# Notebook: A Nanobody on UPF0102 Protein DXB54_11040

An arginine stands out on the chosen face of UPF0102 protein DXB54_11040, from Eubacteriales: a long, positively charged side chain on a helix, with tyrosines as neighbors. The binder is a nanobody whose three loops, CDR1 to CDR3, supply most of the contacts. Every structure and every binding outcome here is computed, not measured; whether any design really binds is unknown.

Target: MDNKRTIGREKEQIAAEYLCGKGYEILERNFNCRLGEIDIIAREKESNTLVFCEVKYRSSLHYGDPLEAVTPEKIRHICRAAGYYYTYKCGGKQQPCRFDCIAVYGDGSIRHVKDAFGYR

Starting design: QVQLVESGGRLVQTGGSLRLSCAASGDTSSVDAMGWFRQAPGKEREFVAAIFTDDGSAYYADSVAGRFTISRDNAKNTVALQMNSLKPEDTAIYYCAALSFGMGQSNKRYWGQGTQVTVSS

Folding the sequences together gives this model.
């Protein structure tokens, strides 16, 4: 019964593989700074959109929207880390950007919510 | 439509201190952070420091952490950069920046005209 739960690294790998299969380029994984953390930073190739992804594990018992697990405080930390990344790593160049949430379920299935929240 | 005006750049000795100021005008309602970048001769423009306009949290490039402090004036449209323990490597044109991180269609950055800082041996 050892692998019924996706651990943090496993869920992020599943999400990264999903994104690659959907035409995204992975730019960063487990991005950390003093202001917060971002699980995956990717580029949606078709639109050239910079995408900041929060990845959540869900057991099969959870019936709600993936956003229900992302608290306002967590969203603030993601937004702070995104601001840092945009400023320091991207040079602040004008480009479309978006915040997504990806739920990885125990059976390996994915629910991807595009534009899950705005900068706040 | 954000206009930025820097002031305070001058010649200082190694180990000295200097304070830069930047005033923002125009439509600042979408500005999420203000900060400073710098460009030394023959190099790319690089990040120095920034401060979020909502709560005043600040962040710094590694090369200046502990020596430089960014702050906002109570007027909310002015930022300052206190530069201590200056080194010749800090010689550059310093640019004020206003940053919008992506409300709506796209993130944006606005620049001032720059102010020269020269640190002599």
């Amino acid at each position: 019964m050892d692998n019924k739960r996706t651990i943090g690294r496993e869920k992020e790998q599943i999400a990264a593989e999903y994104l690659c299969g959907k035409g995204y380029e992975i730019l960063e994984r487990n991005f950390n700074c003093r202001l917060g953390e971002i699980d995956i930073i990717a580029r949606e190739k078709e639109s050239n959109t910079l995408v900041f992804c929060e990845v959540k594990y869900r057991s099969s018992l959870h019936y709600g929207d993936p956003l229900e697990a992302v608290t306002p405080e967590k969203i603030r930390h993601i937004c702070r880390a995104a601001g840092y990344y945009y400023t320091y790593k991207c040079g602040g160049k004008q480009q479309p950007c978006r915040f997504d949430c990806i739920a990885v379920y125990g059976d390996g299935s994915i629910r991807h919510v595009k534009d899950a929240f705005g900068y706040r | 439509q954000v206009q930025l005006v820097e002031s305070g750049g001058r010649l200082v000795q190694t180990g000295g201190s200097l304070r830069l100021s930047c005033a923002a005008s125009g439509d600042t309602s979408s500005v999420d952070a203000m900060g400073w970048f710098r460009q030394a001769p023959g190099k790319e423009r690089e990040f120095v420091a920034a401060i979020f306009t909502d709560d005043g949290s600040a962040y710094y490039a590694d090369s200046v952490a502990g020596r430089f402090t960014i702050s906002r004036d109570n007027a909310k449209n002015t930022v300052a950069l206190q530069m201590n323990s200056l080194k010749p490597e800090d010689t550059a044109i310093y640019y004020c920046a206003a940053l919008s991180f992506g409300m709506g269609q796209s993130n944006k950055r606005y620049w001032g005209q720059g102010t020269q800082v020269t640190v002599s041996s």

Numbering is sequential along each chain, not an antibody scheme. The arginine is target Arg80. In the starting design, binder Asp54 and Asp55 (CDR2) form salt bridges with it and Phe52 packs against it. Tyr59 reaches target Leu35, Tyr84 and Thr87, while CDR3 runs along Tyr86 and the stretch from Gly91 to Gln95. Each trial mutates the baseline, the best design so far, and the baseline changes only when a variant is predicted to be better.

## Trial 1: N107I

Binder Asn107, in CDR3, packs on target Tyr86 and Gln95. Its side chain hydrogen-bonds to the backbone of Gln95, and the two backbones also bond to each other.

Per the model, N107I probably lowers affinity for the target, and by a wide margin. The baseline stays. No reliable pose emerges for Ile107. A likely reason is that isoleucine's hydrocarbon side chain cannot replace asparagine's hydrogen bond.

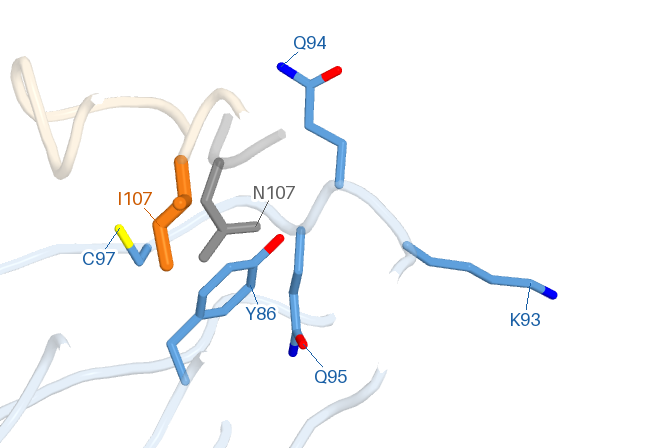
Close-up of N107I, old side chain gray and new one orange, with target residues including Tyr86, Gln94 and Gln95 in blue. Each close-up shows one of several predicted models, with close polar atoms joined by dashes; the text goes by what most predictions agree on, which may be fewer bonds.

## Trial 2: D32E + F101I + R109K

Asp32 (CDR1) packs on target Tyr119. Phe101 (CDR3) packs on Gly83, Tyr86 and Tyr119. Arg109 (CDR3) packs on Gly92, and its side chain hydrogen-bonds to the backbone of Gly91.

Affinity annotation (D32E + F101I + R109K), as predicted: a large decline from the baseline, which is kept. The model does not settle on a pose. Two of the mutations preserve charge while F101I removes an aromatic ring, so the ring is a plausible suspect, but the trial cannot separate the three.

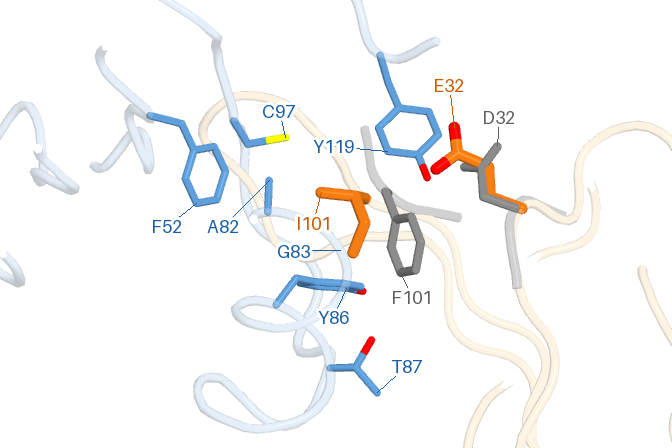
Close-up of F101I and D32E, the variant laid onto the earlier design's pose, with target residues including Gly83, Tyr86 and Tyr119.

## Trial 3: D55W + N107M + K108S

Asp55 forms a salt bridge with target Arg80. Asn107 holds Gln95 and packs on Tyr86, as before. Lys108 makes only marginal contact with Gln94.

The D55W + N107M + K108S variant is predicted to show much weaker binding than the baseline, which stands. Again the pose is unreliable. Tryptophan removes a negative charge facing Arg80, and methionine removes a polar group facing Gln95; either could contribute, and the shares are unknown.

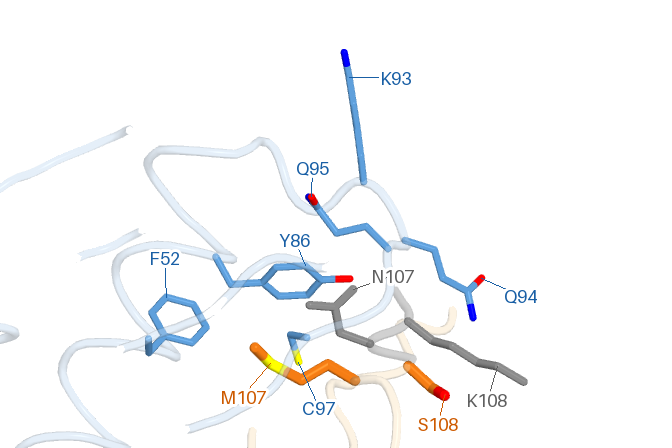
Close-up of N107M and K108S, with target residues including Tyr86, Gln94 and Gln95.

## Trial 4: N107T

Asn107 still has its starting contacts: packing on Tyr86 and Gln95, plus side-chain and backbone hydrogen bonds to the backbone of Gln95.

N107T is predicted to improve binding, and it becomes part of the baseline. Thr107 keeps both hydrogen bonds to Gln95's backbone and the packing on Tyr86, and adds a hydrogen bond to Tyr86. Nearby, the backbone of Arg109 now bonds to Gln94. Threonine is compact yet still polar, which probably suits this spot.

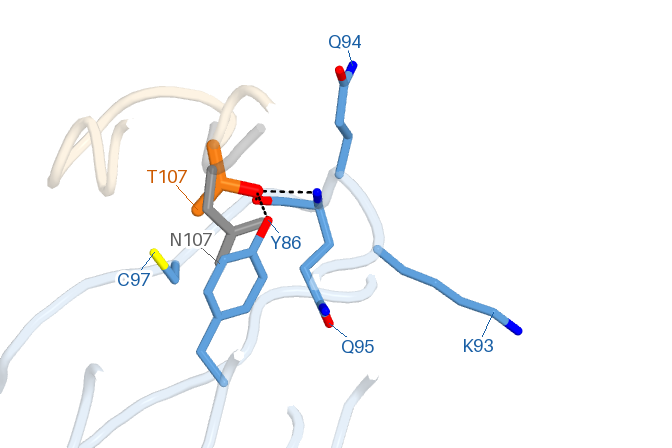
Close-up of N107T, with target residues including Tyr86, Gln94 and Gln95.

## Trial 5: Y59A

Tyr59, in CDR2, packs on target Leu35, Tyr84 and Thr87 and hydrogen-bonds to Thr87.

Per the model, Y59A probably lowers affinity for the target severely. The baseline is unchanged. No trustworthy pose remains. Alanine has neither the ring nor the hydroxyl, so both the packing and the hydrogen bond are likely lost.

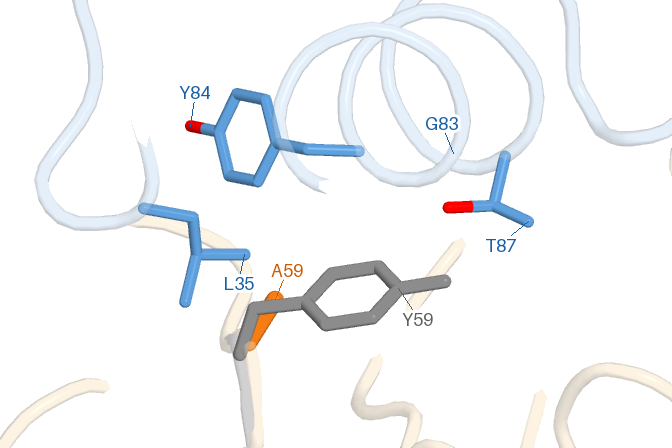
Close-up of Y59A, the variant laid onto the earlier design's pose, with target residues Leu35, Gly83, Tyr84 and Thr87.

## Trial 6: Y59K

The same Tyr59, with its contacts to target Leu35, Tyr84 and Thr87, is replaced, this time by a long, charged side chain.

Affinity annotation (Y59K), as predicted: a large decline from the baseline, which is retained. The pose is again uncertain. Length alone does not seem to substitute for the aromatic ring, and lysine's charge is probably a poor match for packing on Leu35.

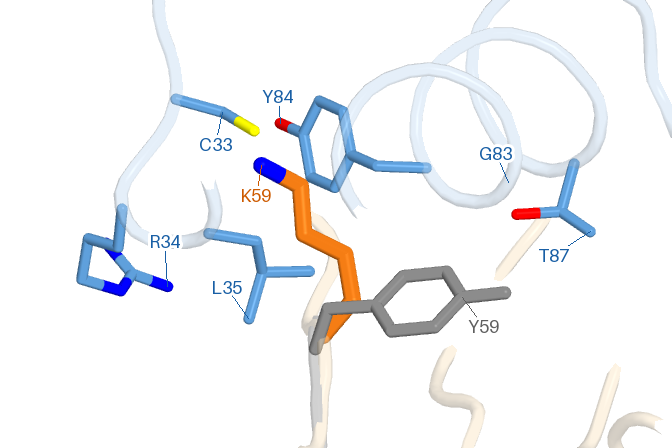
Close-up of Y59K, the variant laid onto the earlier design's pose, with target residues including Leu35, Tyr84 and Thr87.

## Trial 7: Y59R + L99R + F101I

Tyr59 keeps the role described above. Leu99 (CDR3) packs on target Thr87, and Phe101 packs on Gly83, Tyr86 and Tyr119.

The Y59R + L99R + F101I variant is expected to show far weaker predicted binding than the baseline, which remains in place. No pose is dependable. The set swaps two rings and a leucine for two charges and a smaller aliphatic group, probably stripping out much of the greasy contact, though no single mutation can be blamed.

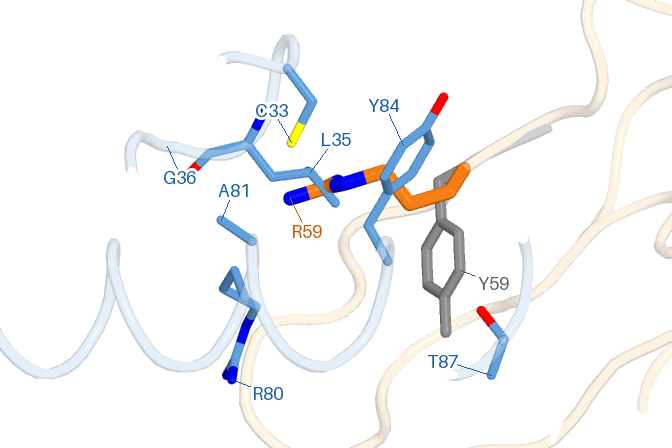
Close-up of Y59R, the variant laid onto the earlier design's pose, with target residues including Leu35, Arg80, Tyr84 and Thr87.

## Trial 8: R109T

Arg109's side chain now hydrogen-bonds to the backbone of Gly91 and Gly92 and packs on Gly92, while its own backbone bonds to Gln94.

R109T is predicted to improve binding, and it joins the baseline. Thr109 hydrogen-bonds to Tyr86 and to the backbone of Gly92; the bonds to Gly91 and Gln94 drop out. Elsewhere, Phe37 packs on Thr87, Asp55 gains a salt bridge with Arg76, and Tyr59 bonds to Gly83's backbone, while Phe52 loses Gly83. A shorter polar side chain apparently serves here without arginine's charge.

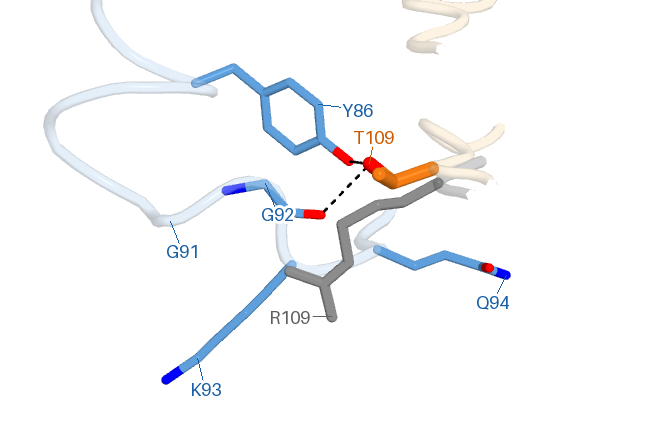
Close-up of R109T, with target residues including Tyr86, Gly91, Gly92 and Gln94.

## Trial 9: D32L + F52Y + Q105L

Asp32 packs on target Tyr119, and Phe52 on Leu35 and Arg80. Gln105 (CDR3) shares a backbone-to-backbone hydrogen bond with Cys97.

Per the model, D32L + F52Y + Q105L probably lowers affinity for the target by a large amount. The baseline holds. Leu32 keeps Tyr119, and Tyr52 keeps its packing and adds a hydrogen bond to Arg80's backbone. Leu105 is left with a marginal touch on Cys97, and Ser106 loses its bond to Gln95's backbone. These losses are visible, but the contacts do not clearly explain so large a drop.

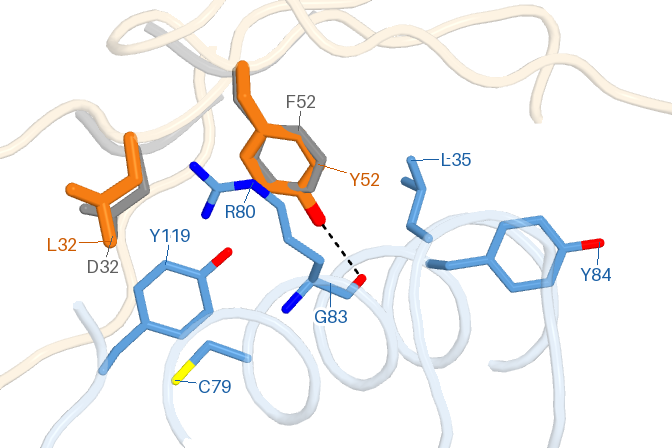
Close-up of F52Y and D32L, with target residues including Leu35, Arg80 and Tyr119.

## Trial 10: M103R

Met103, in CDR3, packs on target Gly118.

Affinity annotation (M103R), as predicted: no real departure from the baseline, which is not replaced. Arg103 just grazes Tyr119. Methionine had only one contact to lose, which may be why little changes.

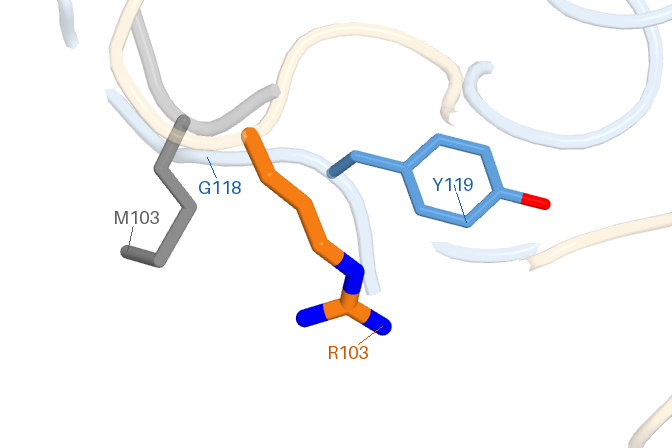
Close-up of M103R, with target residues Gly118 and Tyr119.

## Trial 11: F101V

Phe101 packs on target Gly83, Tyr86 and Tyr119, and here it changes alone.

The F101V variant is predicted to show far weaker binding than the baseline, which stays. Val101 keeps Tyr119 but loses Gly83 and Tyr86. Valine is smaller and has no ring, so it probably cannot cover the same surface.

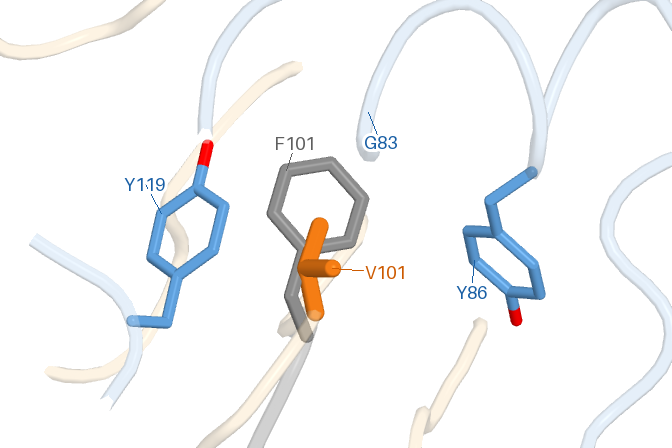
Close-up of F101V, with target residues Gly83, Tyr86 and Tyr119.

## Trial 12: L99I + M103R + Q105G

Leu99 packs on target Tyr86 and Thr87, Met103 on Gly118, and Gln105 pairs backbone-to-backbone with Cys97.

L99I + M103R + Q105G is predicted to have about no effect on binding, and the baseline carries on. Ile99 keeps Tyr86 but not Thr87, Arg103 finds no lasting partner, and Gly105 retains the bond to Cys97. That bond belongs to the backbone, so it can survive the loss of glutamine's side chain.

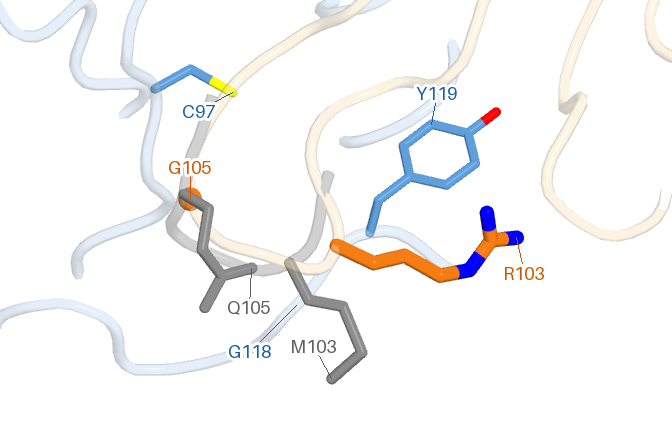
Close-up of Q105G and M103R, with target residues Cys97, Gly118 and Tyr119.

## Trial 13: A33I + S57I + M103R

Ala33 (CDR1) has no stable target contact, Ser57 (CDR2) only brushes Arg80, and Met103 packs on Gly118.

Per the model, A33I + S57I + M103R probably boosts affinity for the target, and all three enter the baseline. Ile33 packs on Gly83, Ile57 lightly touches Arg34 and Leu35, and Arg103 forms a salt bridge with Asp115. Phe37 adds Gly92, and Phe101 adds Cys97. Gly104 takes over the backbone bond to Cys97 from Gln105; Tyr59's packing on Thr87 and Ser106's bond to Gln95 disappear. M103R alone was about neutral, so the gain probably needs one or both isoleucines, but which is unresolved.

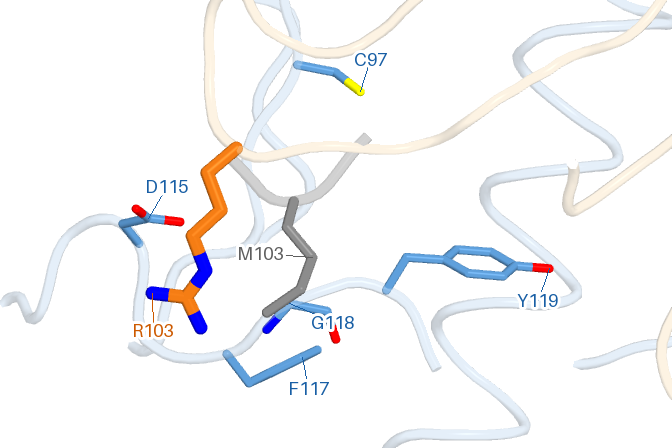
Close-up of M103R, with target residues including Asp115, Gly118 and Tyr119.

## Trial 14: R103K

Arg103 packs on target Asp115 and forms a salt bridge with it.

Affinity annotation (R103K), as predicted: roughly level with the baseline, which is kept. Lys103 has the same charge but only skims Cys97 and Asp115. The salt bridge therefore seems to add little by itself.

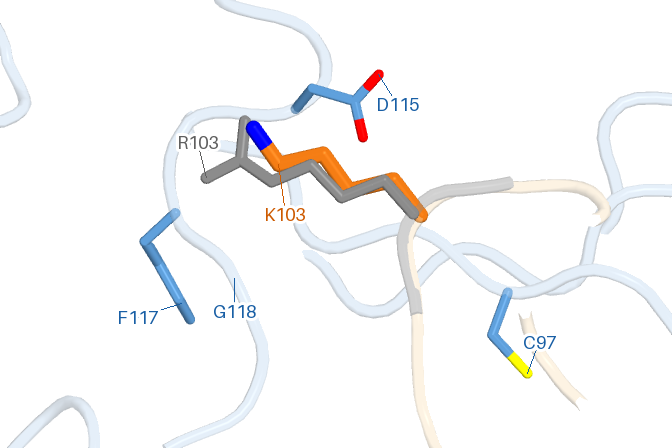
Close-up of R103K, with target residues Cys97, Asp115, Phe117 and Gly118.

## Trial 15: F52M + Q105I + T109Q

Phe52 packs on target Leu35 and Arg80, and Gln105 on Pro96. Thr109 hydrogen-bonds to Tyr86 and Gly92's backbone, while its own backbone bonds to Gln94.

The F52M + Q105I + T109Q variant is expected to show predicted binding about on par with the baseline, which does not change. Met52 keeps Arg80, and Ile105 keeps Pro96. Gln109 loses the side-chain hydrogen bonds but packs on Gly92 and retains the backbone bond. Enough contact probably survives to offset the losses.

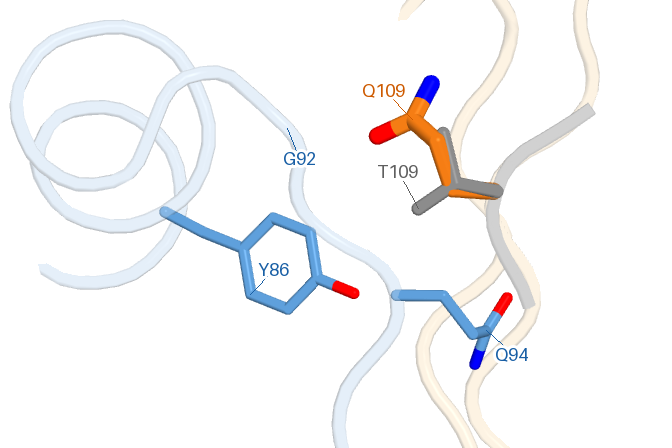
Close-up of T109Q, with target residues Tyr86, Gly92 and Gln94.

## Trial 16: D54T + L99I + G104T

Asp54 forms a salt bridge with target Arg80, Leu99 packs on Tyr86, and Gly104 pairs backbone-to-backbone with Cys97.

D54T + L99I + G104T is predicted to leave binding about unchanged, so the baseline stands. Thr54 has no stable contact, Ile99 keeps Tyr86, Thr104 merely brushes Asp115, and Gln105 loses Pro96. Asp55 also offers Arg80 a negative charge, which may soften the loss of Asp54.

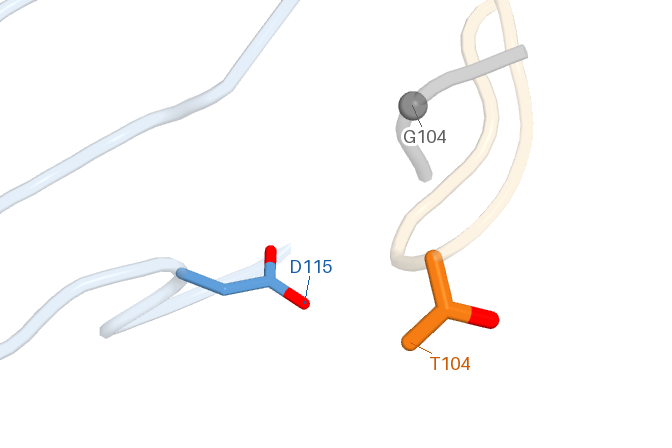
Close-up of G104T, the old binder laid onto the new pose, with target residue Asp115.

## Trial 17: D32N + D54A + T109I

Asp32 packs on target Tyr119, Asp54 forms a salt bridge with Arg80, and Thr109 has the hydrogen bonds to Tyr86, Gly92 and Gln94 already described.

Per the model, D32N + D54A + T109I probably does not noticeably alter affinity for the target. The baseline remains. Asn32 keeps Tyr119, and Ala54 contacts nothing stably. Ile109 packs on Gly92 and Gln94 and keeps its backbone bond to Gln94. That packing may offset the lost side-chain hydrogen bonds.

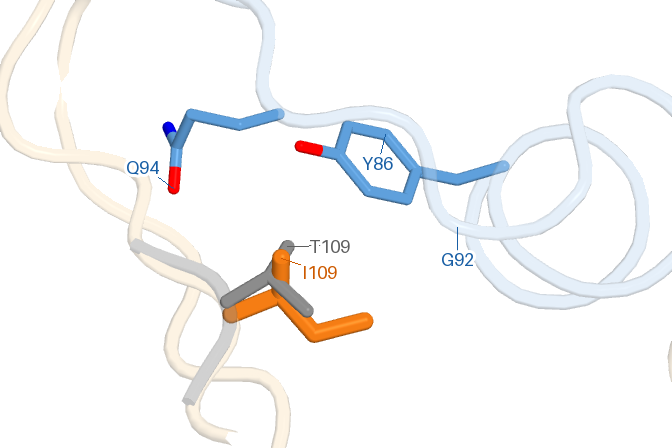
Close-up of T109I, with target residues Tyr86, Gly92 and Gln94.

## The final design

The best design is the baseline set in trial 13. It carries A33I, S57I, M103R, N107T and R109T, and is predicted to bind far better than the starting design.

Final design: QVQLVESGGRLVQTGGSLRLSCAASGDTSSVDIMGWFRQAPGKEREFVAAIFTDDGIAYYADSVAGRFTISRDNAKNTVALQMNSLKPEDTAIYYCAALSFGRGQSTKTYWGQGTQVTVSS

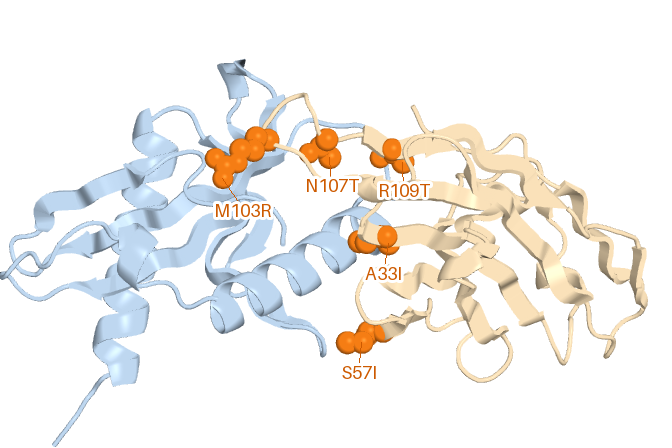
The whole final complex, target pale blue and binder pale orange, with the side chains that differ from the start as orange spheres.

## What this target wants from a binder

The predictions favor aromatic side chains at two binder positions above all. Tyr59 sits against Leu35 and Tyr84, and alanine or lysine there is predicted to be costly even alone. Phe101 covers Gly83, Tyr86 and Tyr119, and valine alone is predicted to be costly; isoleucine appears only in failing combinations.

Position 107 favors a small polar residue that can hydrogen-bond to Gln95's backbone and Tyr86. Threonine is predicted to beat asparagine, while isoleucine is best avoided and methionine is suspect. At 109, threonine is favored over arginine, yet glutamine and isoleucine are tolerated in combinations, so the need there is loose.

Acidic residues suit Arg80, but Asp54 looks replaceable; Asp55 was changed only within a failing set, so its worth stays open. Positions 99, 103 and 104 also appear forgiving of the milder swaps, though arginine at 99 appeared only in a failing set. Isoleucines at 33 and 57 are worth keeping together with Arg103, since their separate contributions were never isolated. The safest course, on these predictions, is to protect the two aromatics and the polar contact at 107, and to explore elsewhere.